# Charged and nonpolar surfaces at a helical-repeat interface: sequential mutation of a three-helix minibinder

The target was a tetratricopeptide repeat protein from Geodermatophilaceae, possibly a single domain of it. Such repeats are pairs of antiparallel helices that stack into an extended scaffold. The site poses a mixed chemical problem: nonpolar helix faces lie between an acidic patch and a strongly basic one, so a binder must bury greasy side chains while matching charge on either side. All structures and all judgements of binding described here are computed predictions, without experimental support.

Target sequence: MRTQLDMDIVGRLGLEARTPEQQRRAAEQLVAWAAERHPADAVEVTPAALLAEAGEILELLGDHAAASKVYRQAVTAEGTLEPDVRSSLHRTLVSVGELPAARLLAEDVRRSAPEDIGTYAIIGETYEKAGDLREAHRWMNLGLQRFGGPTTDHDSERRALDLILLAIVRRRIRRALGLSPDAIDRLADRTVRSRRRTAAER

Starting binder sequence: MTLAELKAEIEERLKQGPPDAEQVFRFARQAKRVYEREYRKAKSEEAKREARELYLAILELLRSAYAETLEESDE

Predicted starting complex, target first:
Amino acid sequence: MRTQLDMDIVGRLGLEARTPEQQRRAAEQLVAWAAERHPADAVEVTPAALLAEAGEILELLGDHAAASKVYRQAVTAEGTLEPDVRSSLHRTLVSVGELPAARLLAEDVRRSAPEDIGTYAIIGETYEKAGDLREAHRWMNLGLQRFGGPTTDHDSERRALDLILLAIVRRRIRRALGLSPDAIDRLADRTVRSRRRTAAER
Amino acid sequence: MTLAELKAEIEERLKQGPPDAEQVFRFARQAKRVYEREYRKAKSEEAKREARELYLAILELLRSAYAETLEESDE
């Protein structure tokens, strides 16, 4: 029976793993922790969350097969994740050239109407990097359609970050497609210029 | 981990290059979680204000780092 976990313990494990060998051991530890739940684990330390952290480490190591296996376990494991772990699985499928499977997964994700902006941005960015600019653009527009309206979210600064990130990804995609800038594109362009001027003046 | 420690670790990561969207969203979620914990545990209004200021600084750091990925701004 393992000791109870919180996100500080989980976070420290990943941050202290500096060499590839330490990183692989950290991923293995996270998988082992996910297999043996402790009743006193912090509420956010779920099997899905631990498996997703392990998958990320394995991706950084370039072991896409191992990462895919761990993300598949995370998809069916207990716990809710933001971003949706299916966006991570989608990325690994695209990375190994399993494009038909990646497209089927992305369609399932779209139908489930994920509750977070990040899932849309990540899937769209994955398609962008793979050269599928039409899918990338469609995913950005889906995210804006879902989340671009009025909100009762009390963390307005966090929501502003999420939306501007979506607009920036979308702007990159639209430039690559040769589309004329729209109002959302102009907002993204202004944000980039404003940030650079502020940094330069410091 | 504190917000100050998290901010320093994000800064160190950003020295390695610009983040992708997943990294930004994961850092932002981590920052919000740490902020809410520190806010709940804070014993004074000044400590709560300081926690919020650090949280907002982290969000600005992430926004600025990601904004640099807009390649066509070099044209």
């Amino acid at each position: 029976m393992r000791t109870q976990l919180d996100m500080d313990i989980v976070g420290r494990l990943g941050l202290e793993a500096r060499t590839p060998e330490q990183q692989r051991r950290a991923a293995e530890q996270l998988v082992a922790w996910a297999a043996e739940r402790h009743p006193a684990d912090a509420v956010e330390v779920t099997p899905a969350a631990l498996l997703a952290e392990a998958g990320e480490i394995l991706e950084l190591l370039g072991d896409h097969a191992a990462a895919s296996k761990v993300y598949r376990q995370a998809v069916t494991a207990e716990g809710t994740l933001e971003p949706d772990v299916r966006s991570s699985l989608h990325r690994t499928l695209v990375s190994v050239g399993e494009l038909p499977a990646a497209r089927l997964l992305a369609e399932d994700v779209r139908r489930s109407a994920p509750e977070d902006i990040g899932t849309y941005a990540i899937i769209g960015e994955t398609y962008e990097k793979a050269g599928d600019l039409r899918e990338a653009h469609r995913w950005m527009n889906l995210g804006l359609q879902r989340f671009g309206g009025p909100t009762t979210d009390h963390d307005s600064e966090r929501r502003a970050l999420d939306l501007i990130l979506l607009a920036i990804v979308r702007r990159r995609i639209r430039r690559a497609l040769g589309l004329s800038p729209d109002a959302i594109d102009r907002l993204a362009d202004r944000t980039v210029r404003s940030r650079r001027r502020t940094a330069a003046e410091r | 981990m504190t917000l100050a420690e998290l901010k320093a670790e994000i800064e160190e990561r950003l020295k390695q290059g610009p983040p992708d969207a997943e990294q930004v969203f994961r850092f932002a979620r981590q920052a919000k979680r740490v902020y809410e914990r520190e806010y709940r545990k804070a014993k004074s209004e000044e400590a709560k204000r300081e926690a919020r200021e650090l949280y907002l600084a982290i969000l600005e750091l992430l926004r600025s780092a990601y904004a640099e990925t807009l390649e066509e701004s070099d044209e």

In the starting model, binder helices 2 and 3 made most of the interface. Phe25 and Tyr66 of the binder packed against the nonpolar surface around target Leu165. Binder Arg26 faced the acidic patch at target Glu56, and binder Leu70 lay among target Arg171, Arg172 and Arg175. Each variant below is compared with the parent sequence, the best design up to that point.

## Alanine 21 to tryptophan, tyrosine 66 to phenylalanine

This variant was predicted to weaken binding, and the parent sequence was retained. Ala21, at the start of helix 2, had made a backbone hydrogen bond to target Glu125. Trp21 lost it and packed on target Ala121, Leu165 and Leu166, while binder Phe25 lost its packing on Leu165. Phe66 kept contact with target Leu165 and Val169 but gave up hydrogen bonds to Glu125 and Arg172. The bulk of tryptophan may have disturbed its neighbours, though the two mutations were not separated.

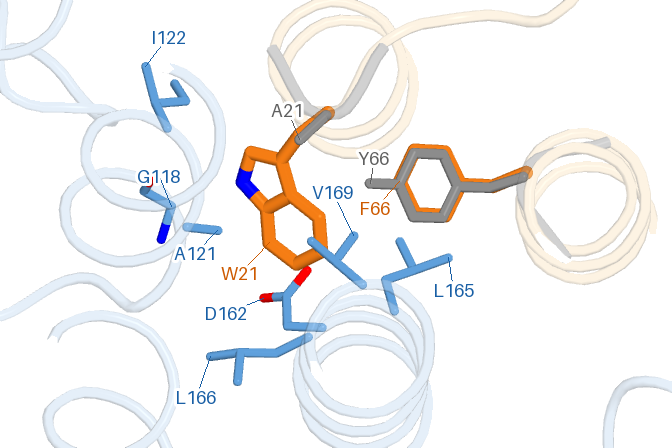
Alanine 21 to tryptophan and tyrosine 66 to phenylalanine, with old side chains in gray, new ones in orange and target residues, including Ala121, Ile122 and Leu165, in blue. Dashes in these pictures mark polar contacts in a single prediction; the description keeps to bonds found in a majority of the models.

## Aspartate 20 to alanine, tyrosine 55 to leucine

Together these mutations were predicted to weaken binding, so neither was kept. Asp20, in the loop before helix 2, had sat near target Glu125, a like charge; Ala20 removed that clash but made only slight contact with Glu125 and Lys129. On helix 3, Tyr55 had packed on and hydrogen-bonded to target Asp155, whereas Leu55 made no lasting contact. Leucine cannot form that side-chain hydrogen bond, which may have contributed to the loss.

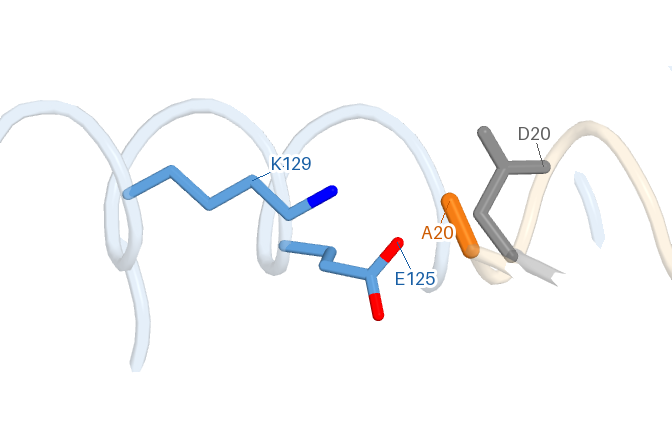
Aspartate 20 to alanine, shown with target Glu125 and Lys129.

## Glutamate 9 to asparagine, glutamate 22 to aspartate, glutamate 60 to arginine

The triple variant was predicted to leave binding essentially unchanged, and the parent sequence stood. Asn9 on helix 1 made weaker contact with target Leu15 than Glu9 had. On helix 2, Asp22 preserved the salt bridge to target Arg91 and the packing on Ile122, but lost a hydrogen bond to Ser88 along with the like-charge proximity to Glu56 and Glu59. Position 60 touched nothing steadily in either form. Retention of the negative charge at position 22 probably helps explain the small effect.

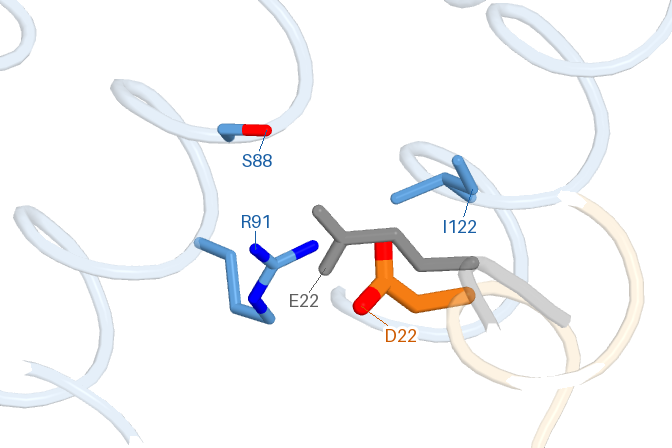
Glutamate 22 to aspartate, shown with target Ser88, Arg91 and Ile122.

## Phenylalanine 25 to methionine, leucine 59 to alanine

This pair was predicted to weaken binding severely, and it was set aside. In the parent sequence, Phe25 on helix 2 packed on target Ile117, Gly118, Ala121, Asp162 and Leu165, while Leu59 on helix 3 covered Glu157, Arg158 and Leu161. The variant yielded no dependable placement on the target, so its new contacts cannot be read. Alanine offers much less nonpolar surface than leucine, a plausible contributor, but the share of each mutation is unknown.

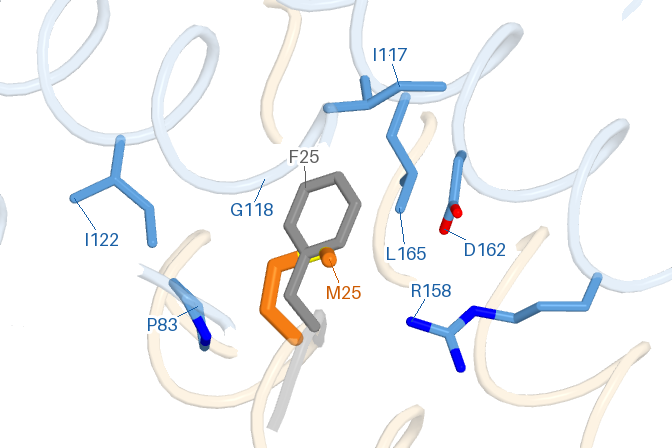
Phenylalanine 25 to methionine, with the variant laid onto the earlier design's pose near target Ile117, Gly118, Asp162 and Leu165.

## Aspartate 20 to leucine, arginine 26 to glutamate

The predicted effect was to weaken binding, and the parent sequence was unchanged. Leu20 made only marginal contact with target Glu125 and Lys129. Arg26 on helix 2 had formed a salt bridge with target Glu56 and a hydrogen bond to Ser88; Glu26 held no steady contact. A negative side chain cannot form a salt bridge with Glu56, so the charge reversal is a likely, though not isolated, cause.

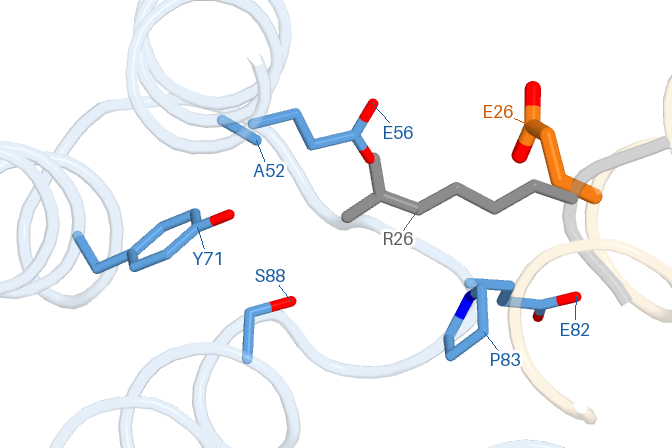
Arginine 26 to glutamate, shown with target Glu56, Glu82 and Ser88.

## Aspartate 20 to glutamine, valine 24 to methionine, phenylalanine 25 to lysine

This variant was predicted to weaken binding severely, and none of its mutations was carried forward. Val24 had packed on target Leu165, and Phe25 had occupied the nonpolar surface from Ile117 to Leu165. Again the model gave no trustworthy pose from which to read replacement contacts. Putting a charged lysine where an aromatic ring had been buried probably carried a cost, although all three mutations arrived together.

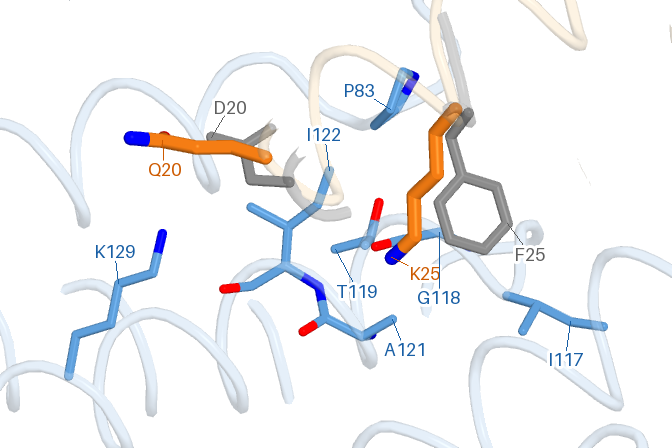
Phenylalanine 25 to lysine and aspartate 20 to glutamine, with the variant laid onto the earlier design's pose near target Ile117, Ala121, Ile122 and Lys129.

## Alanine 21 to valine, arginine 33 to isoleucine

This double variant was predicted to strengthen binding and became the new parent sequence. Val21 kept the backbone hydrogen bond to target Glu125 and added packing on Ala121, Ile122 and Glu125. Arg33, farther along helix 2, had packed on target Met7 and Glu44; Ile33 had no steady partner. The modest extra nonpolar bulk at position 21 offers the clearer explanation, but the pair was not separated.

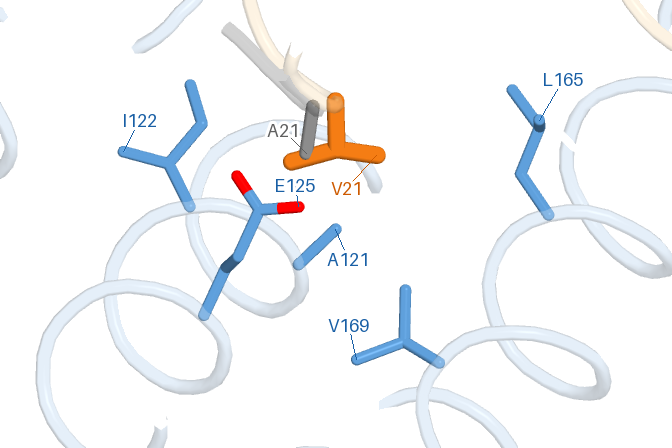
Alanine 21 to valine, shown with target Ala121, Ile122, Glu125, Leu165 and Val169.

## Valine 21 to alanine, alanine 28 to lysine, glutamate 68 to arginine

The three mutations were predicted to weaken binding, leaving the parent sequence in place. Ala21 kept its backbone hydrogen bond but no longer packed on target Ala121. Lys28 gained a salt bridge with target Asp162, yet its charge lay close to that of Arg158. Arg68 on helix 3 packed on target Arg195. Binder Lys32 also lost its salt bridge to target Asp155. Added positive charge beside target arginines may have outweighed the new salt bridge.

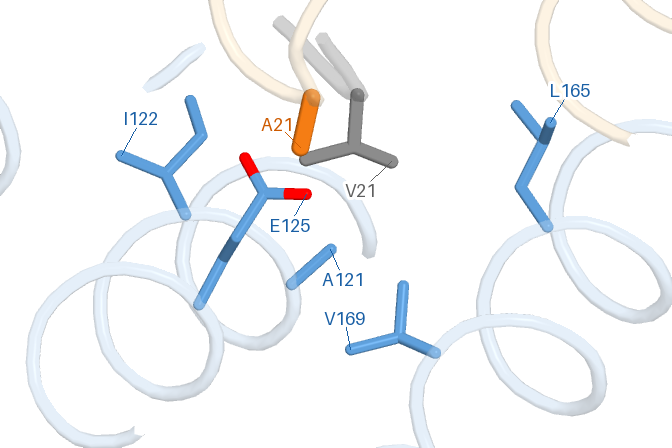
Valine 21 to alanine, shown with target Ala121, Ile122, Glu125, Leu165 and Val169.

## Leucine 59 to tyrosine, leucine 70 to alanine

Binding was predicted to weaken severely, and the parent sequence was kept. Tyr59 still packed on target Arg158 and Leu161 and gained a hydrogen bond to Asp162, but lost Glu157. Near the end of helix 3, Leu70 had packed on target Ile168, Arg171, Arg172, Arg175, Ala188 and Val192; Ala70 retained only faint contact with Ile168. The loss of nonpolar bulk at position 70 is a reasonable explanation, with any effect of Tyr59 unresolved.

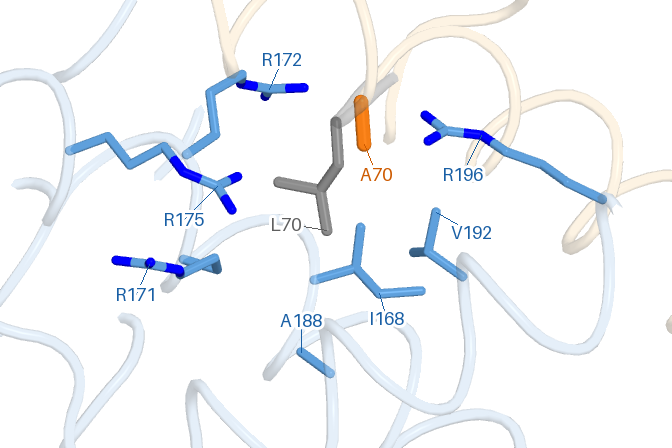
Leucine 70 to alanine, shown with target Ile168, Arg171, Arg172, Arg175, Ala188 and Val192.

## Arginine 29 to lysine, aspartate 74 to methionine

This variant was predicted to strengthen binding and replaced the parent sequence. On helix 2, Arg29 had formed a salt bridge with target Glu82; Lys29 instead hydrogen-bonded to that residue's backbone. Near the binder's C-terminus, Asp74 exchanged a salt bridge with target Arg175 for methionine packing on Arg175 and Val192. Methionine's nonpolar surface suits Val192, which may have compensated for the lost charge pair, but the mutations were tested only together.

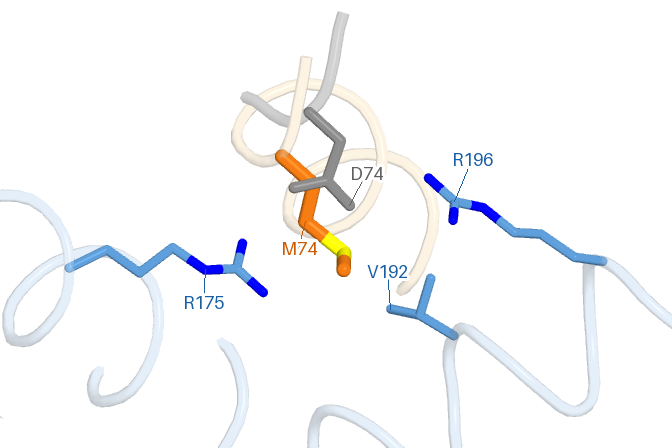
Aspartate 74 to methionine, shown with target Arg175, Val192 and Arg196.

## Leucine 59 to tyrosine, glutamate 71 to tyrosine

The pair was predicted to weaken binding severely and was not retained. Tyr59 packed on target Arg158 and Leu161, again without Glu157. Glu71 on helix 3 had formed salt bridges with target Arg195 and Arg196 and packed on Val192; Tyr71 kept only packing on Arg196. A neutral tyrosine cannot replace those salt bridges, a probable part of the loss, though Tyr59 may have contributed too.

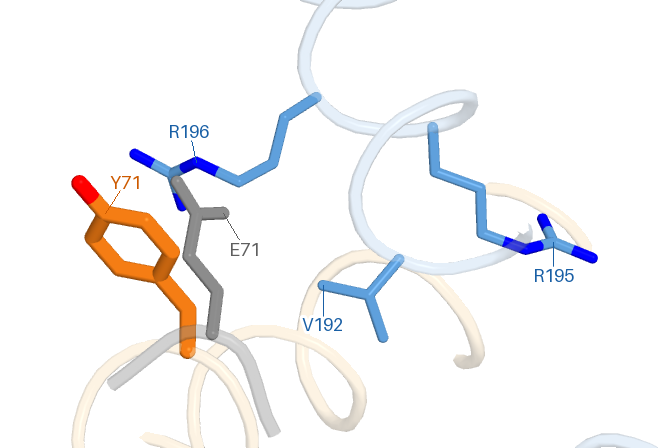
Glutamate 71 to tyrosine, shown with target Val192, Arg195 and Arg196.

## Glutamate 22 to phenylalanine, phenylalanine 25 to leucine, arginine 26 to tyrosine

This helix 2 variant was predicted to strengthen binding and became the parent sequence. Phe22 gave up the salt bridge to target Arg91 but packed on Glu56, Glu59, Leu60 and Arg91. Leu25 kept target Gly118 and Leu165 and added Ile122, while losing Ile117, Ala121 and Asp162. Tyr26 replaced the salt bridge to Glu56 with packing on Glu56 and Leu60 and a hydrogen bond to Glu53. The added aromatic surface near Leu60 may explain the gain, which cannot be assigned to one mutation.

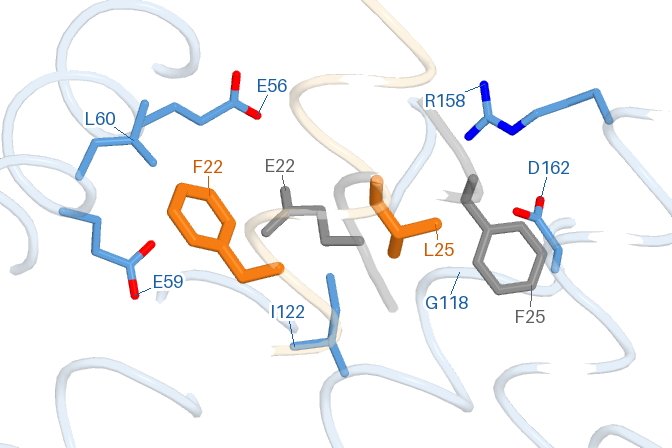
Phenylalanine 25 to leucine and glutamate 22 to phenylalanine, shown with target Glu56, Glu59, Leu60, Gly118 and Ile122.

## Glutamine 30 to arginine, serine 64 to aspartate, tyrosine 66 to phenylalanine

Binding was predicted to remain about the same, and the parent sequence was kept. Arg30 on helix 2 exchanged a hydrogen bond to target Glu53 for a salt bridge. Asp64 on helix 3 kept the backbone hydrogen bond to target Arg195 and added packing there. Phe66 lost the hydrogen bonds to target Glu125 and Arg172 but preserved packing on Leu165, Ile168 and Val169. That retained nonpolar contact may have limited the cost of losing the hydroxyl.

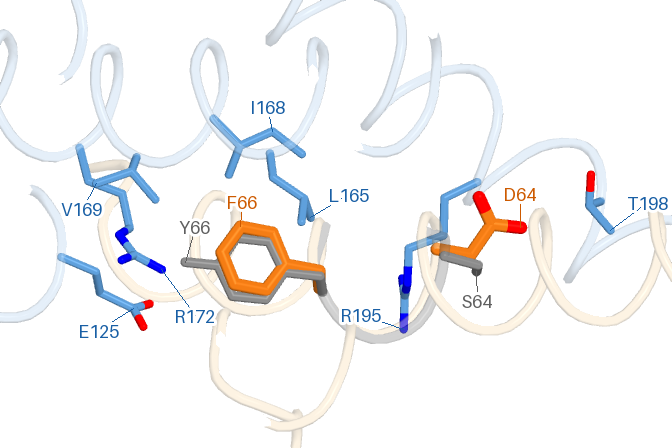
Tyrosine 66 to phenylalanine and serine 64 to aspartate, shown with target Glu125, Leu165, Ile168, Val169, Arg172 and Arg195.

## Alanine 4 to glutamate, serine 64 to aspartate

This variant, too, was predicted to leave binding nearly unchanged, so the parent sequence remained. Position 4 on helix 1 had no steady target contact before or after mutation. Asp64 packed on target Arg195 but lost the backbone hydrogen bond seen with Ser64. The exchange of one contact for another at the same arginine is consistent with the small effect.

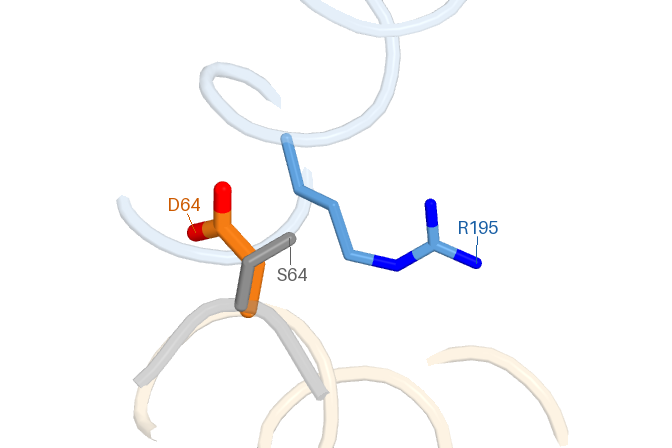
Serine 64 to aspartate, shown with target Arg195.

## Leucine 25 to alanine, tyrosine 26 to histidine, glutamate 71 to leucine

The triple variant was predicted to weaken binding, and the parent sequence was retained. Ala25 lost packing on target Gly118, Ile122 and Leu165, touching Arg158 only lightly. His26 packed on target Leu60 and hydrogen-bonded to Glu56 in place of Glu53. Leu71 packed on target Val192 and Arg196 but lost the salt bridges to Arg195 and Arg196. Reduced nonpolar surface at position 25 and lost charge at 71 are both plausible causes.

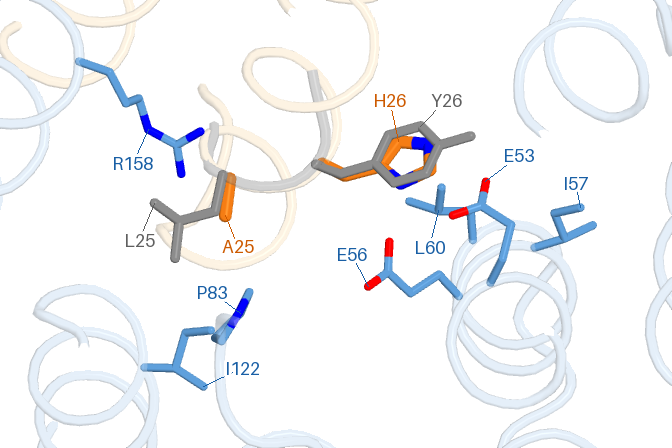
Tyrosine 26 to histidine and leucine 25 to alanine, shown with target Glu53, Glu56, Leu60, Ile122 and Arg158.

## The best design and what the target favors

The best design overall was the variant carrying Phe22, Leu25 and Tyr26, together with the earlier Val21, Lys29, Ile33 and Met74. It was predicted to bind far more strongly than the starting design.

Final binder sequence: MTLAELKAEIEERLKQGPPDVFQVLYFAKQAKIVYEREYRKAKSEEAKREARELYLAILELLRSAYAETLEESME

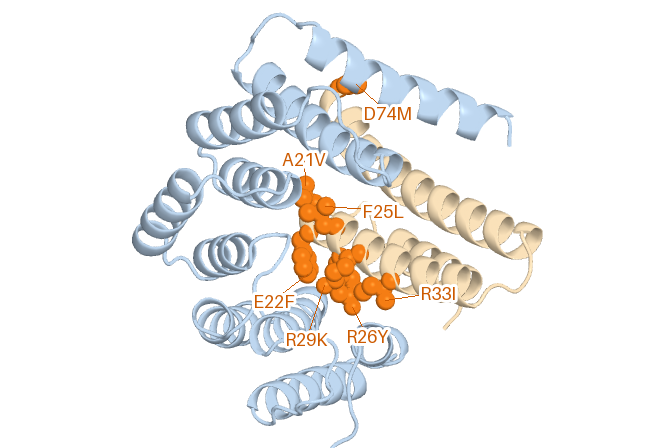
The whole final complex, with the target in pale blue, the binder in pale orange and the side chains that differ from the start as orange spheres.

The predictions favor a binder whose helix 2 presents compact nonpolar side chains to the target's central groove: valine at 21 and leucine at 25. Phenylalanine also served at 25 in earlier parents, whereas methionine, lysine and alanine there all appeared in weakened variants. Toward target Glu53, Glu56 and Leu60, the best design used Phe22 and Tyr26; glutamate at 26 is best avoided.

On helix 3, the predictions favor leucine at 59 and 70, since every variant that changed either was severely weakened, though never by a single isolated mutation. Tyrosine at 55 is worth keeping for target Asp155. Position 66 needs an aromatic ring more clearly than a hydroxyl, and position 64 tolerates serine or aspartate. Glutamate at 71 suits target Arg195 and Arg196, and methionine at 74 suits Val192. Extra positive charge at 28 or 68, beside target Arg158 and Arg195, looks unwise. Because most mutations were tested in combination, these preferences are guides for further design, not settled rules.